# Arginine, Serine and a Greasy Patch: Fitting a Nanobody to a HigA Antitoxin

Our target is a HigA family addiction module antitoxin from Gammaproteobacteria, or possibly one domain of it. Antitoxins of this kind neutralise a partner toxin.

Target sequence: MFTLANPMHPGAFLKEAYMDPMDIKVTQLADKMGVSRSSVSRLVTGKSDLSYEMALRLAKVFKRSASGWMNLQTAYGLYQAKQKLELESI

The binder is a nanobody, numbered sequentially along its chain.

Starting binder: QVQLVETGGGLVQAGGSLRLSCAASGNISSYYFVGWFRQAPGKQRELVAAIIGQYFANYADSVKGRFTISRDNTKGSVYLQMNSLKPEDTAVYYCAARMRIQGLPRKIYWGRGTQVTVSS

A model of the two together, with the target as the first chain:
């Protein structure tokens, strides 16, 4: 049986596909983005959603558009919401 | 030891196609992350395409609609189909993989790279 894949959190994707391969640490990324270290840490550990502002800041640092970043958040957020709705009685 | 070997690079005219292959040692199904990166002279290495987990494929904006990443767990291979190639796609292309092993440090393994040159 083929099941729907669980989308990766946008912060995990940021860490796996951009930060780690380019050897960019949380502190360095926070400096490049002009945000607190705490903001970046919460994003990459999946403790916060990707906001529109953060997506725009990421697009200034990496070759990926803000809409490209928000597409990851949309896929993740819709999957999480769908799982929650499926647990509720109709 | 993980070993990654890229093949399929070469010289191609703009608008042409190439298919890159990456042979990975061991059981490819244990790789949490498999991907293709590229680096042009004087530039930073950049993501081209990645599969995370079994099915989550993601692409750099500059290659969407032209490139397709795939994996074949029975052959232990990762592929990058590159269509509608442009001179700006000229770079050394690297295969990368990472295993996620509970309780162990994760390490990205890199291939040696294969040159892709797109002439105008």
């Amino acid at each position: 049986m083929f099941t729907l894949a669980n989308p990766m959190h946008p912060g995990a994707f940021l860490k796996e596909a951009y930060m780690d391969p380019m050897d960019i640490k949380v502190t360095q990324l926070a400096d490049k983005m002009g945000v607190s270290r705490s903001s970046v840490s919460r994003l990459v550990t999946g403790k916060s959603d990707l906001s529109y502002e953060m997506a725009l800041r990421l697009a200034k640092v990496f070759k990926r558009s803000a809409s490209g970043w928000m597409n990851l958040q949309t896929a993740y957020g819709l999957y999480q919401a769908k799982q929650k709705l499926e647990l509720e009685s109709i | 030891q993980v070993q990654l070997v890229e093949t399929g690079g070469g010289l191609v005219q703009a608008g042409g196609s190439l298919r890159l292959s990456c042979a990975a040692s061991g059981n490819i199904s244990s790789y949490y992350f498999v991907g293709w990166f590229r680096q042009a002279p004087g530039k930073q290495r950049e993501l081209v395409a990645a599969i995370i987990g079994q099915y989550f494929a993601n692409y750099a904006d500059s290659v969407k609609g032209r490139f397709t990443i795939s994996r074949d767990n029975t052959k232990g291979s990762v592929y990058l189909q590159m269509n509608s190639l442009k001179p700006e796609d000229t770079a050394v292309y690297y295969c990368a993989a990472r295993m996620r092993i509970q309780g162990l440090p994760r390490k990205i393994y890199w291939g040696r790279g294969t040159q892709v040159t797109v002439s105008s």

Structures and binding effects here are all computed estimates, and only experiments could confirm them.

The site on the target mixes two characters. There is a greasy patch, with Met8, Phe13, Pro21 and Leu72, and there is charge: acidic Glu16 and Asp20 on one side, basic Lys63 and Arg64 on the other. In the starting model, the binder's CDR1 places Phe33 against the target's Glu16 and Ala17. CDR2 lays Ile52 and Phe56 on the greasy patch, while Asn58 hydrogen-bonds to Arg64. CDR3 brings arginines to the acidic residues. Each trial changes the best design so far, which I call the template.

## Trial 1: arginine in place of Gly53

Binding to the target under arginine in place of Gly53, in CDR2, is predicted to be improved, and this design becomes the template. Gly53 has no steady contact with the target. Arg53 packs on the target's Met8 and Glu16 and forms a salt bridge with Glu16. The whole pose shifts, and the binder's Arg98 gives up its own salt bridge to Glu16. The likely benefit is a positive charge meeting an acidic residue.

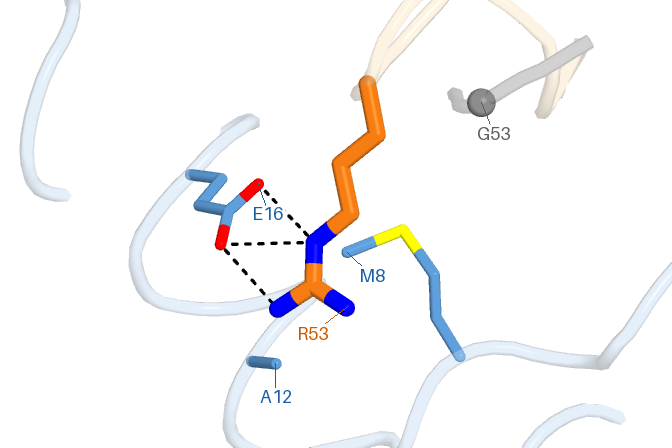
Arginine in place of Gly53, near the target's Met8, Ala12 and Glu16; the old side chain is gray, the new one orange and the target's residues blue. Only one of the repeated predictions is pictured each time, with dashes for its possible hydrogen bonds; the text counts only contacts that most of the models share.

## Trial 2: threonine in place of Ser29, serine in place of Ile108

Together, threonine in place of Ser29 in CDR1 and serine in place of Ile108 in CDR3 are expected to improve binding, and the pair joins the template. Residue 29 has no steady contact before or after. Ile108 packs on the target's Pro21, whereas Ser108 hydrogen-bonds to the backbone of Asp20. A small polar side chain probably suits that exposed backbone, though the trial doesn't separate the two mutations.

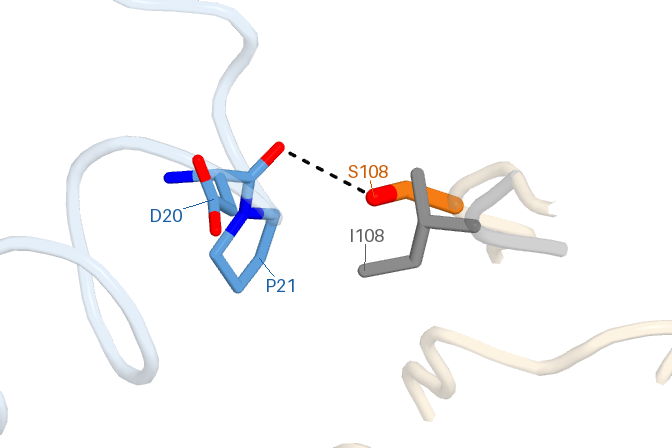
Serine in place of Ile108, near the target's Asp20 and Pro21.

## Trial 3: arginine in place of Phe33, glycine in place of Arg53, tyrosine in place of Asn58

Predicted affinity class for this trio, one mutation in CDR1 and two in CDR2: severely compromised. The template stays. In it, Phe33 packs on the target's Ala17 and Pro21, Arg53 pairs with Glu16, and Asn58 packs on Phe13 and hydrogen-bonds to Arg64. With the trio, the model finds no placement we can trust, so the new contacts can't be read. Putting a charge where Phe33 made greasy contacts may be part of the cost.

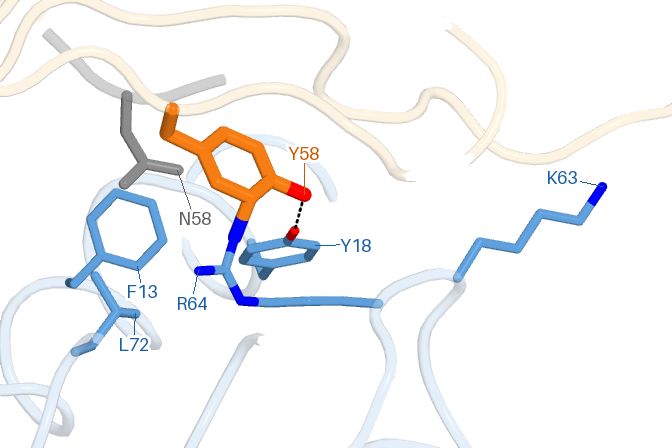
Tyrosine in place of Asn58, near the target's Phe13, Tyr18, Lys63, Arg64 and Leu72.

## Trial 4: leucine in place of Ile52, threonine in place of Asn58, aspartate in place of Ser108

Binding to the target under these three mutations, two in CDR2 and one in CDR3, is predicted to be badly impaired. We keep the template. Leu52 holds Ile52's contacts with the target's Met8, Phe13 and Glu16, and adds Ala17. Thr58 still packs on Phe13 but loses the hydrogen bond to Arg64. Asp108 loses the bond to Asp20's backbone and only grazes Asp20 and Pro21. A negative charge beside acidic Asp20 is a plausible problem, but the blame can't be divided.

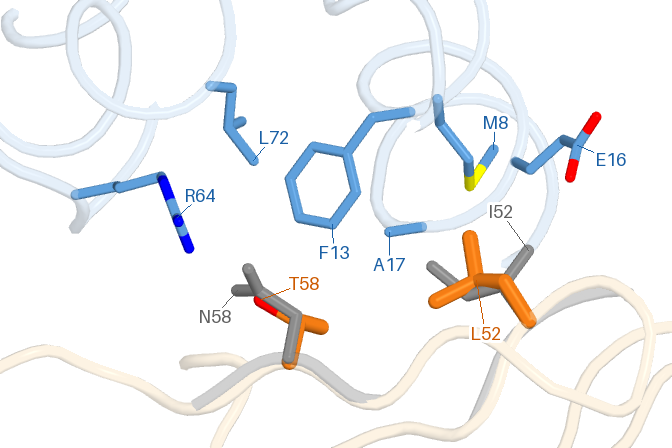
Leucine in place of Ile52 and threonine in place of Asn58, near the target's Met8, Phe13, Glu16, Ala17, Arg64 and Leu72.

## Trial 5: histidine in place of Phe33, tryptophan in place of Ile52, threonine in place of Arg53

This combination, spanning CDR1 and CDR2, is expected to weaken binding, so the template is unchanged. His33 trades Ala17 and Pro21 for packing on the target's Glu16 and a hydrogen bond to its backbone. Trp52 keeps Ile52's contacts, adding Ala17 and a hydrogen bond to Glu16. Thr53, however, has no steady contact, and Ser108 loses its hydrogen bond. The missing charge pair at Arg53 may outweigh the gains.

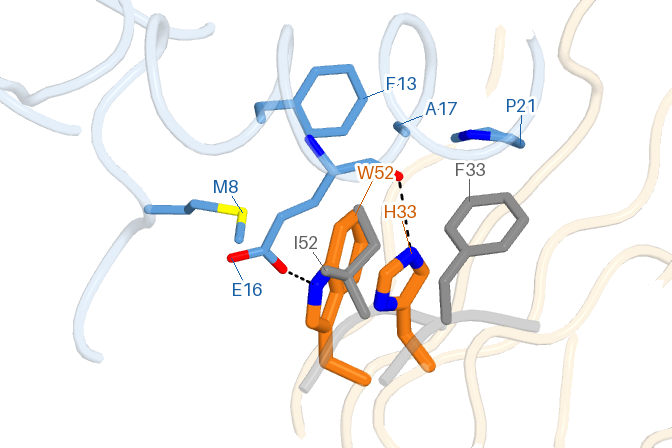
Tryptophan in place of Ile52 and histidine in place of Phe33, near the target's Met8, Phe13, Glu16, Ala17 and Pro21.

## Trial 6: asparagine in place of Arg53

Predicted affinity class for asparagine in place of Arg53, a single CDR2 mutation: severely compromised. The template stands. Arg53 packs on the target's Met8 and Glu16 and has its salt bridge to Glu16. Asn53 has only a faint touch on Met8. Asparagine is shorter and uncharged, which probably explains much of the loss. New hydrogen bonds from the binder's Asp61 to Ser65 don't make up for it.

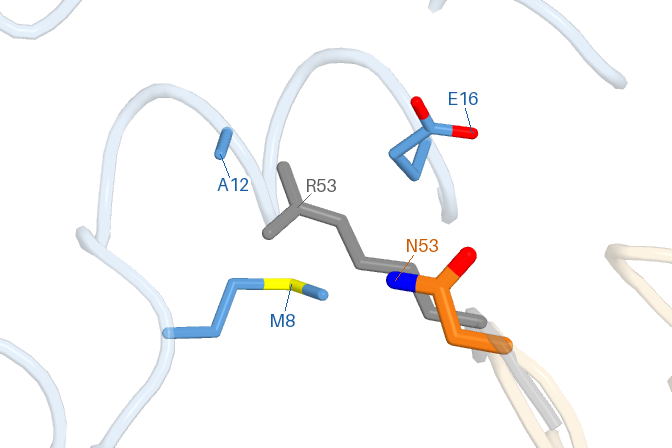
Asparagine in place of Arg53, near the target's Met8, Ala12 and Glu16.

## Trial 7: tyrosine in place of Phe33, lysine in place of Arg98

Binding to the target under this pair, in CDR1 and CDR3, is predicted to be impaired, and the template remains. Tyr33 keeps Phe33's contact with the target's Pro21 but loses Ala17. Lys98 makes a salt bridge with Asp20, where Arg98 packs on it. Meanwhile, Ser108 loses its hydrogen bond to Asp20's backbone. Tyrosine's added polarity may suit the greasy contact less well, but we can't tell which mutation matters more.

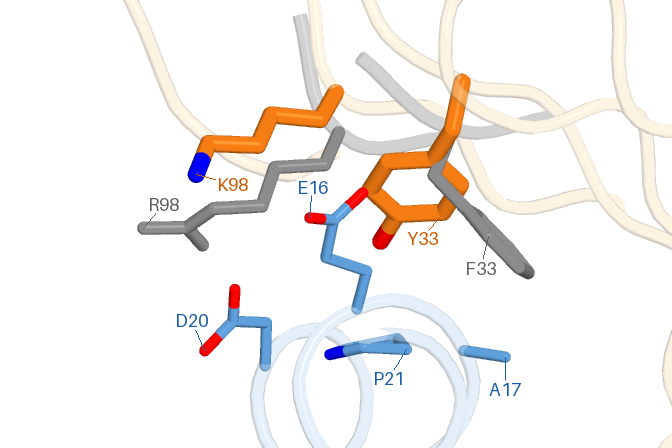
Tyrosine in place of Phe33 and lysine in place of Arg98, near the target's Glu16, Ala17, Asp20 and Pro21.

## Trial 8: lysine in place of Arg53, tryptophan in place of Tyr55, tryptophan in place of Ser108

These three mutations, two in CDR2 and one in CDR3, are expected to weaken binding greatly. The template holds. Trp55 still packs on the target's Ala5, as Tyr55 does. Trp108 packs on Asp20 and Pro21 in place of serine's hydrogen bond. Lys53 loses every steady contact that Arg53 has, including the salt bridge to Glu16. So a positive charge alone may not be enough at position 53, though the trial can't isolate it.

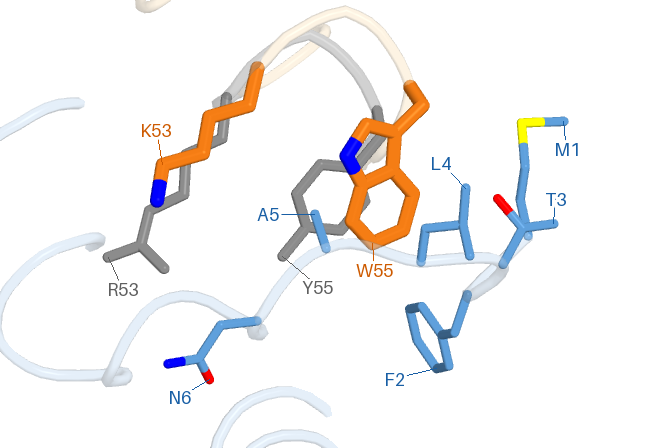
Tryptophan in place of Tyr55 and lysine in place of Arg53, with the old binder laid onto the new pose, near the target's Met1, Phe2, Thr3, Leu4, Ala5 and Asn6.

## Trial 9: arginine in place of Tyr55, isoleucine in place of Asn58, tyrosine in place of Ser108

Predicted affinity class for this trio, again two in CDR2 and one in CDR3: essentially unaltered. The template is kept. Arg55 loses Tyr55's contact with the target's Ala5. Ile58 still packs on Phe13 but gives up the hydrogen bond to Arg64. Tyr108 packs on Asp20 and Pro21 instead of bonding to Asp20's backbone. The losses and the new packing may offset each other.

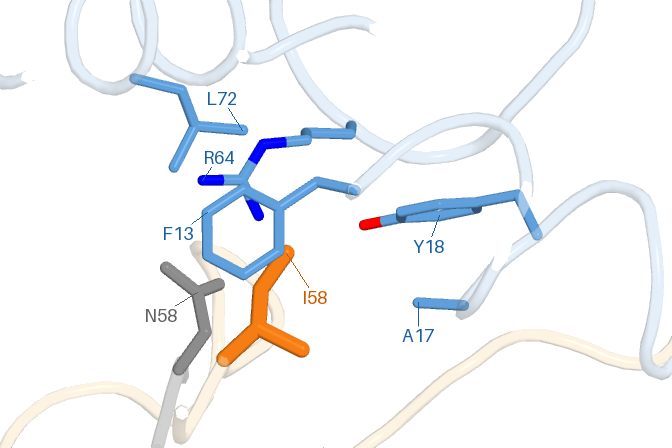
Isoleucine in place of Asn58, near the target's Phe13, Ala17, Tyr18, Arg64 and Leu72.

## Trial 10: arginine in place of Ser108

Binding to the target under arginine in place of Ser108, alone in CDR3, is predicted to be impaired, and the template stays. The contacts don't explain it. Arg108 keeps the hydrogen bond to Asp20's backbone, packs on the target's Pro21 and Asp23, and adds a salt bridge with Asp23. The one warning sign is the binder's Arg98, now close to the target's Lys15, like charge near like.

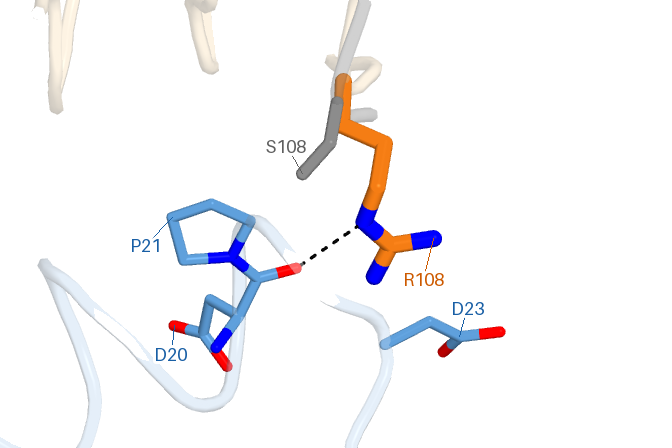
Arginine in place of Ser108, near the target's Asp20, Pro21 and Asp23.

## Trial 11: tryptophan in place of Ile52

Tryptophan in place of Ile52, alone in CDR2, is expected to weaken binding greatly. The template carries on. Ile52 packs on the target's Met8, Phe13 and Glu16; Trp52 keeps only Met8. Nearby, Arg53 loses its packing on Met8, and Phe33 leaves Pro21. Tryptophan is probably too bulky for this spot.

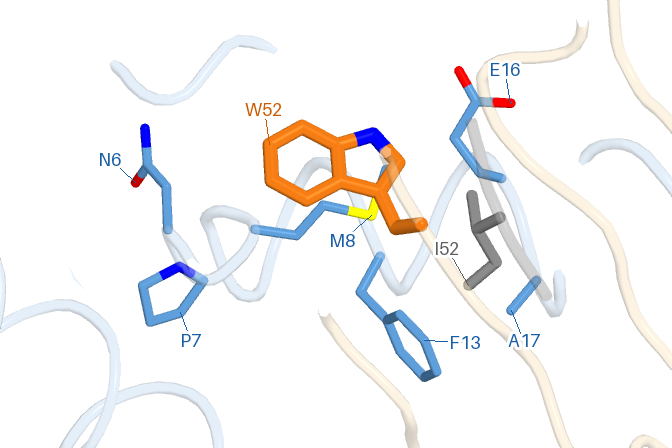
Tryptophan in place of Ile52, near the target's Asn6, Pro7, Met8, Phe13, Glu16 and Ala17.

## Trial 12: leucine in place of Ile52

Predicted affinity class for leucine in place of Ile52, at the same CDR2 position: essentially unaltered. The template doesn't change. Leu52 keeps the contacts with the target's Met8, Phe13 and Glu16 and adds Ala17. The two side chains are alike in size and greasiness, which fits the result. It also makes leucine an unlikely main culprit in trial 4.

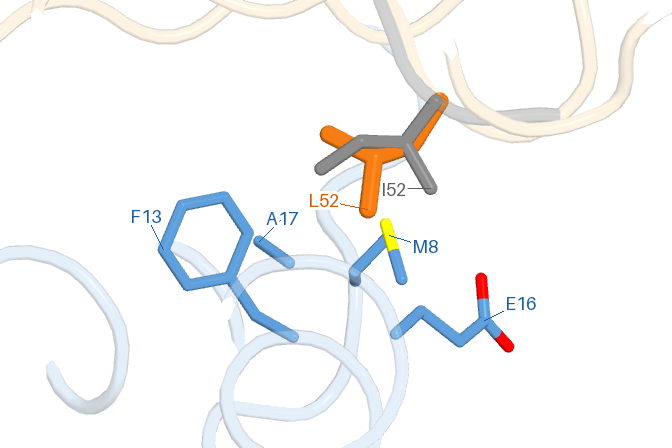
Leucine in place of Ile52, near the target's Met8, Phe13, Glu16 and Ala17.

## Trial 13: asparagine in place of Arg53, tyrosine in place of Ser108

Binding to the target under this CDR2 and CDR3 pair is predicted to be badly impaired, so we keep the template. Tyr108 looks busy: it hydrogen-bonds to the target's Glu16, side chain and backbone, and packs on Asp20 and Pro21. Asn53, though, has no steady contact, and the salt bridge to Glu16 is gone. Asparagine alone is costly in trial 6, so losing that charge is again the likelier reason.

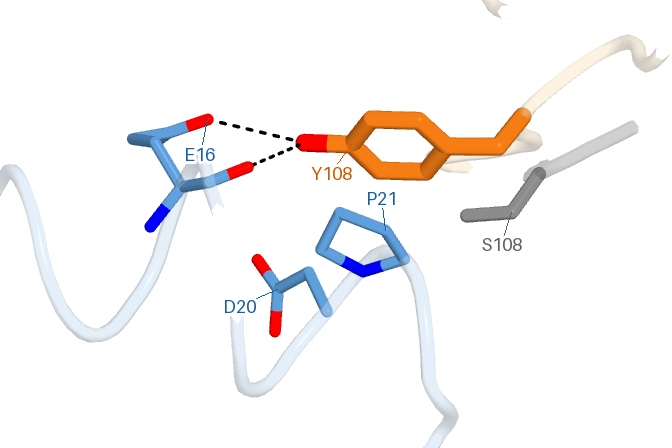
Tyrosine in place of Ser108, near the target's Glu16, Asp20 and Pro21.

## Trial 14: serine in place of Tyr55

Serine in place of Tyr55, alone in CDR2, is expected to weaken binding, and the template stays. Tyr55 packs on the target's Ala5, while Ser55 makes no steady contact. The binder's Phe56 also loses Leu72, and Gln44 loses Phe62. Serine is probably too small to replace tyrosine's packing.

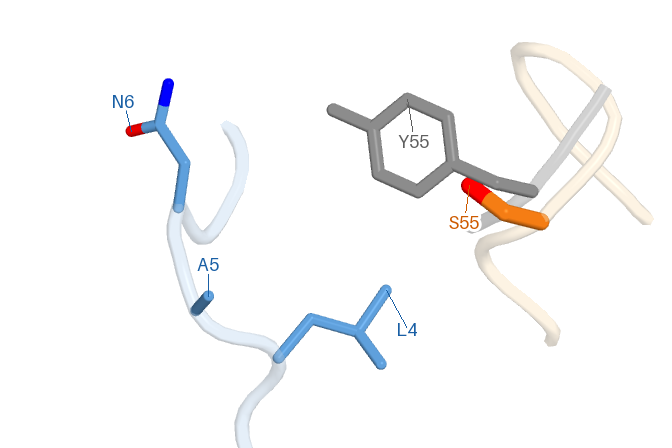
Serine in place of Tyr55, near the target's Leu4, Ala5 and Asn6.

## Trial 15: valine in place of Ile52, valine in place of Met99, glycine in place of Leu104

Predicted affinity class for this trio, one in CDR2 and two in CDR3: improved. It becomes the template. Val52 keeps Ile52's contacts with the target's Met8, Phe13 and Glu16. Residues 99 and 104 have no steady contact before or after. The binder's Leu47 gains packing on Phe13, but the contacts hardly account for the improvement, and no single mutation can claim it.

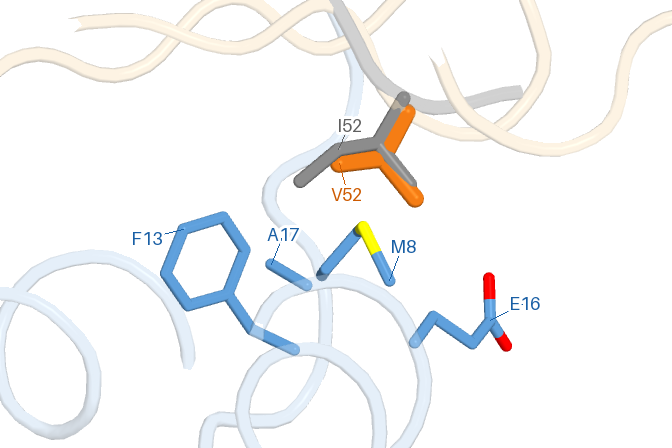
Valine in place of Ile52, near the target's Met8, Phe13, Glu16 and Ala17.

## Trial 16: leucine in place of Phe33, threonine in place of Asn58

Binding to the target under this CDR1 and CDR2 pair is predicted to be badly impaired. The template remains. Thr58 keeps both of Asn58's contacts, packing on the target's Phe13 and hydrogen-bonding to Arg64. Leu33 keeps Ala17 but loses Pro21. Losing the aromatic ring at 33 is therefore the likelier cost, though the pair isn't separated.

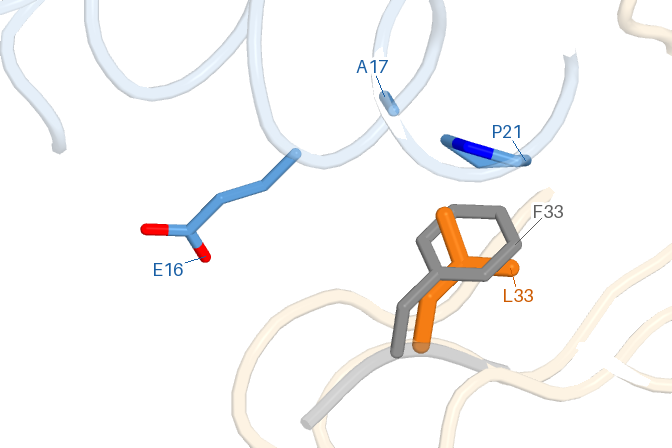
Leucine in place of Phe33, near the target's Glu16, Ala17 and Pro21.

## Trial 17: arginine in place of Phe56, serine in place of Tyr59, phenylalanine in place of Ser108

These three mutations, two in CDR2 and one in CDR3, are expected to weaken binding greatly, leaving the template as it is. Phe56 packs on the target's Pro7, Met8, Phe13 and Leu72; Arg56 has no steady contact. Residue 59 makes only faint contacts either way. Phe108 packs on Pro21 but loses the hydrogen bond to Asp20's backbone. A charged side chain probably suits that greasy patch poorly, though the mutations came together.

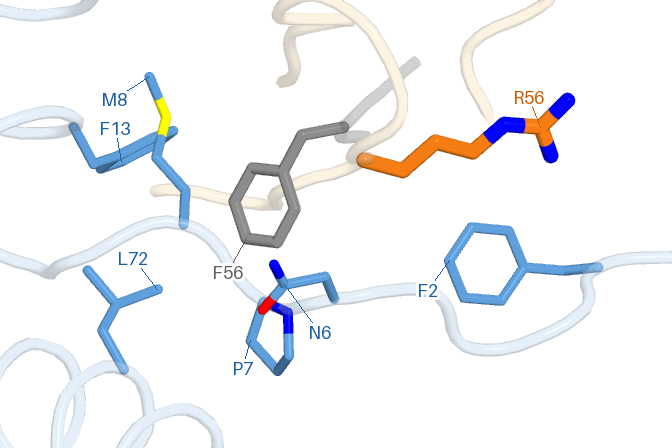
Arginine in place of Phe56, near the target's Phe2, Asn6, Pro7, Met8, Phe13 and Leu72.

## The best design

The best design is the template from trial 15, predicted to bind far better than the start. It carries Thr29, Val52, Arg53, Val99, Gly104 and Ser108.

Final binder: QVQLVETGGGLVQAGGSLRLSCAASGNITSYYFVGWFRQAPGKQRELVAAIVRQYFANYADSVKGRFTISRDNTKGSVYLQMNSLKPEDTAVYYCAARVRIQGGPRKSYWGRGTQVTVSS

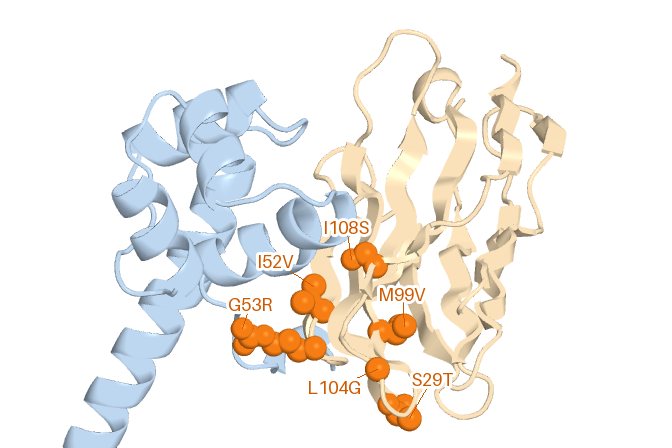
The whole final complex, with the target pale blue, the binder pale orange, and the side chains that differ from the start as orange spheres.

## What this target wants from a binder

The predictions favor arginine at binder position 53, to pair with the target's Glu16. Asparagine alone is costly there, and glycine, threonine and lysine all sit in weaker combinations. At 52 they favor a mid-sized greasy side chain against Met8 and Phe13: isoleucine and leucine rank alike, valine belongs to an improved trio, and tryptophan is best avoided.

Phenylalanine looks best kept at 33, against Ala17 and Pro21, and at 56, on the greasy patch, although every replacement there came with other mutations. Tyrosine at 55 beats serine, but arginine is tolerated in one combination. Position 58 is less clear: asparagine bonds to Arg64, yet isoleucine appears in a trio that holds level.

At 108, small, polar serine beside Asp20's backbone is the safest choice. Arginine alone is worse there despite its extra contacts, a reminder that more contacts needn't mean a better predicted binder.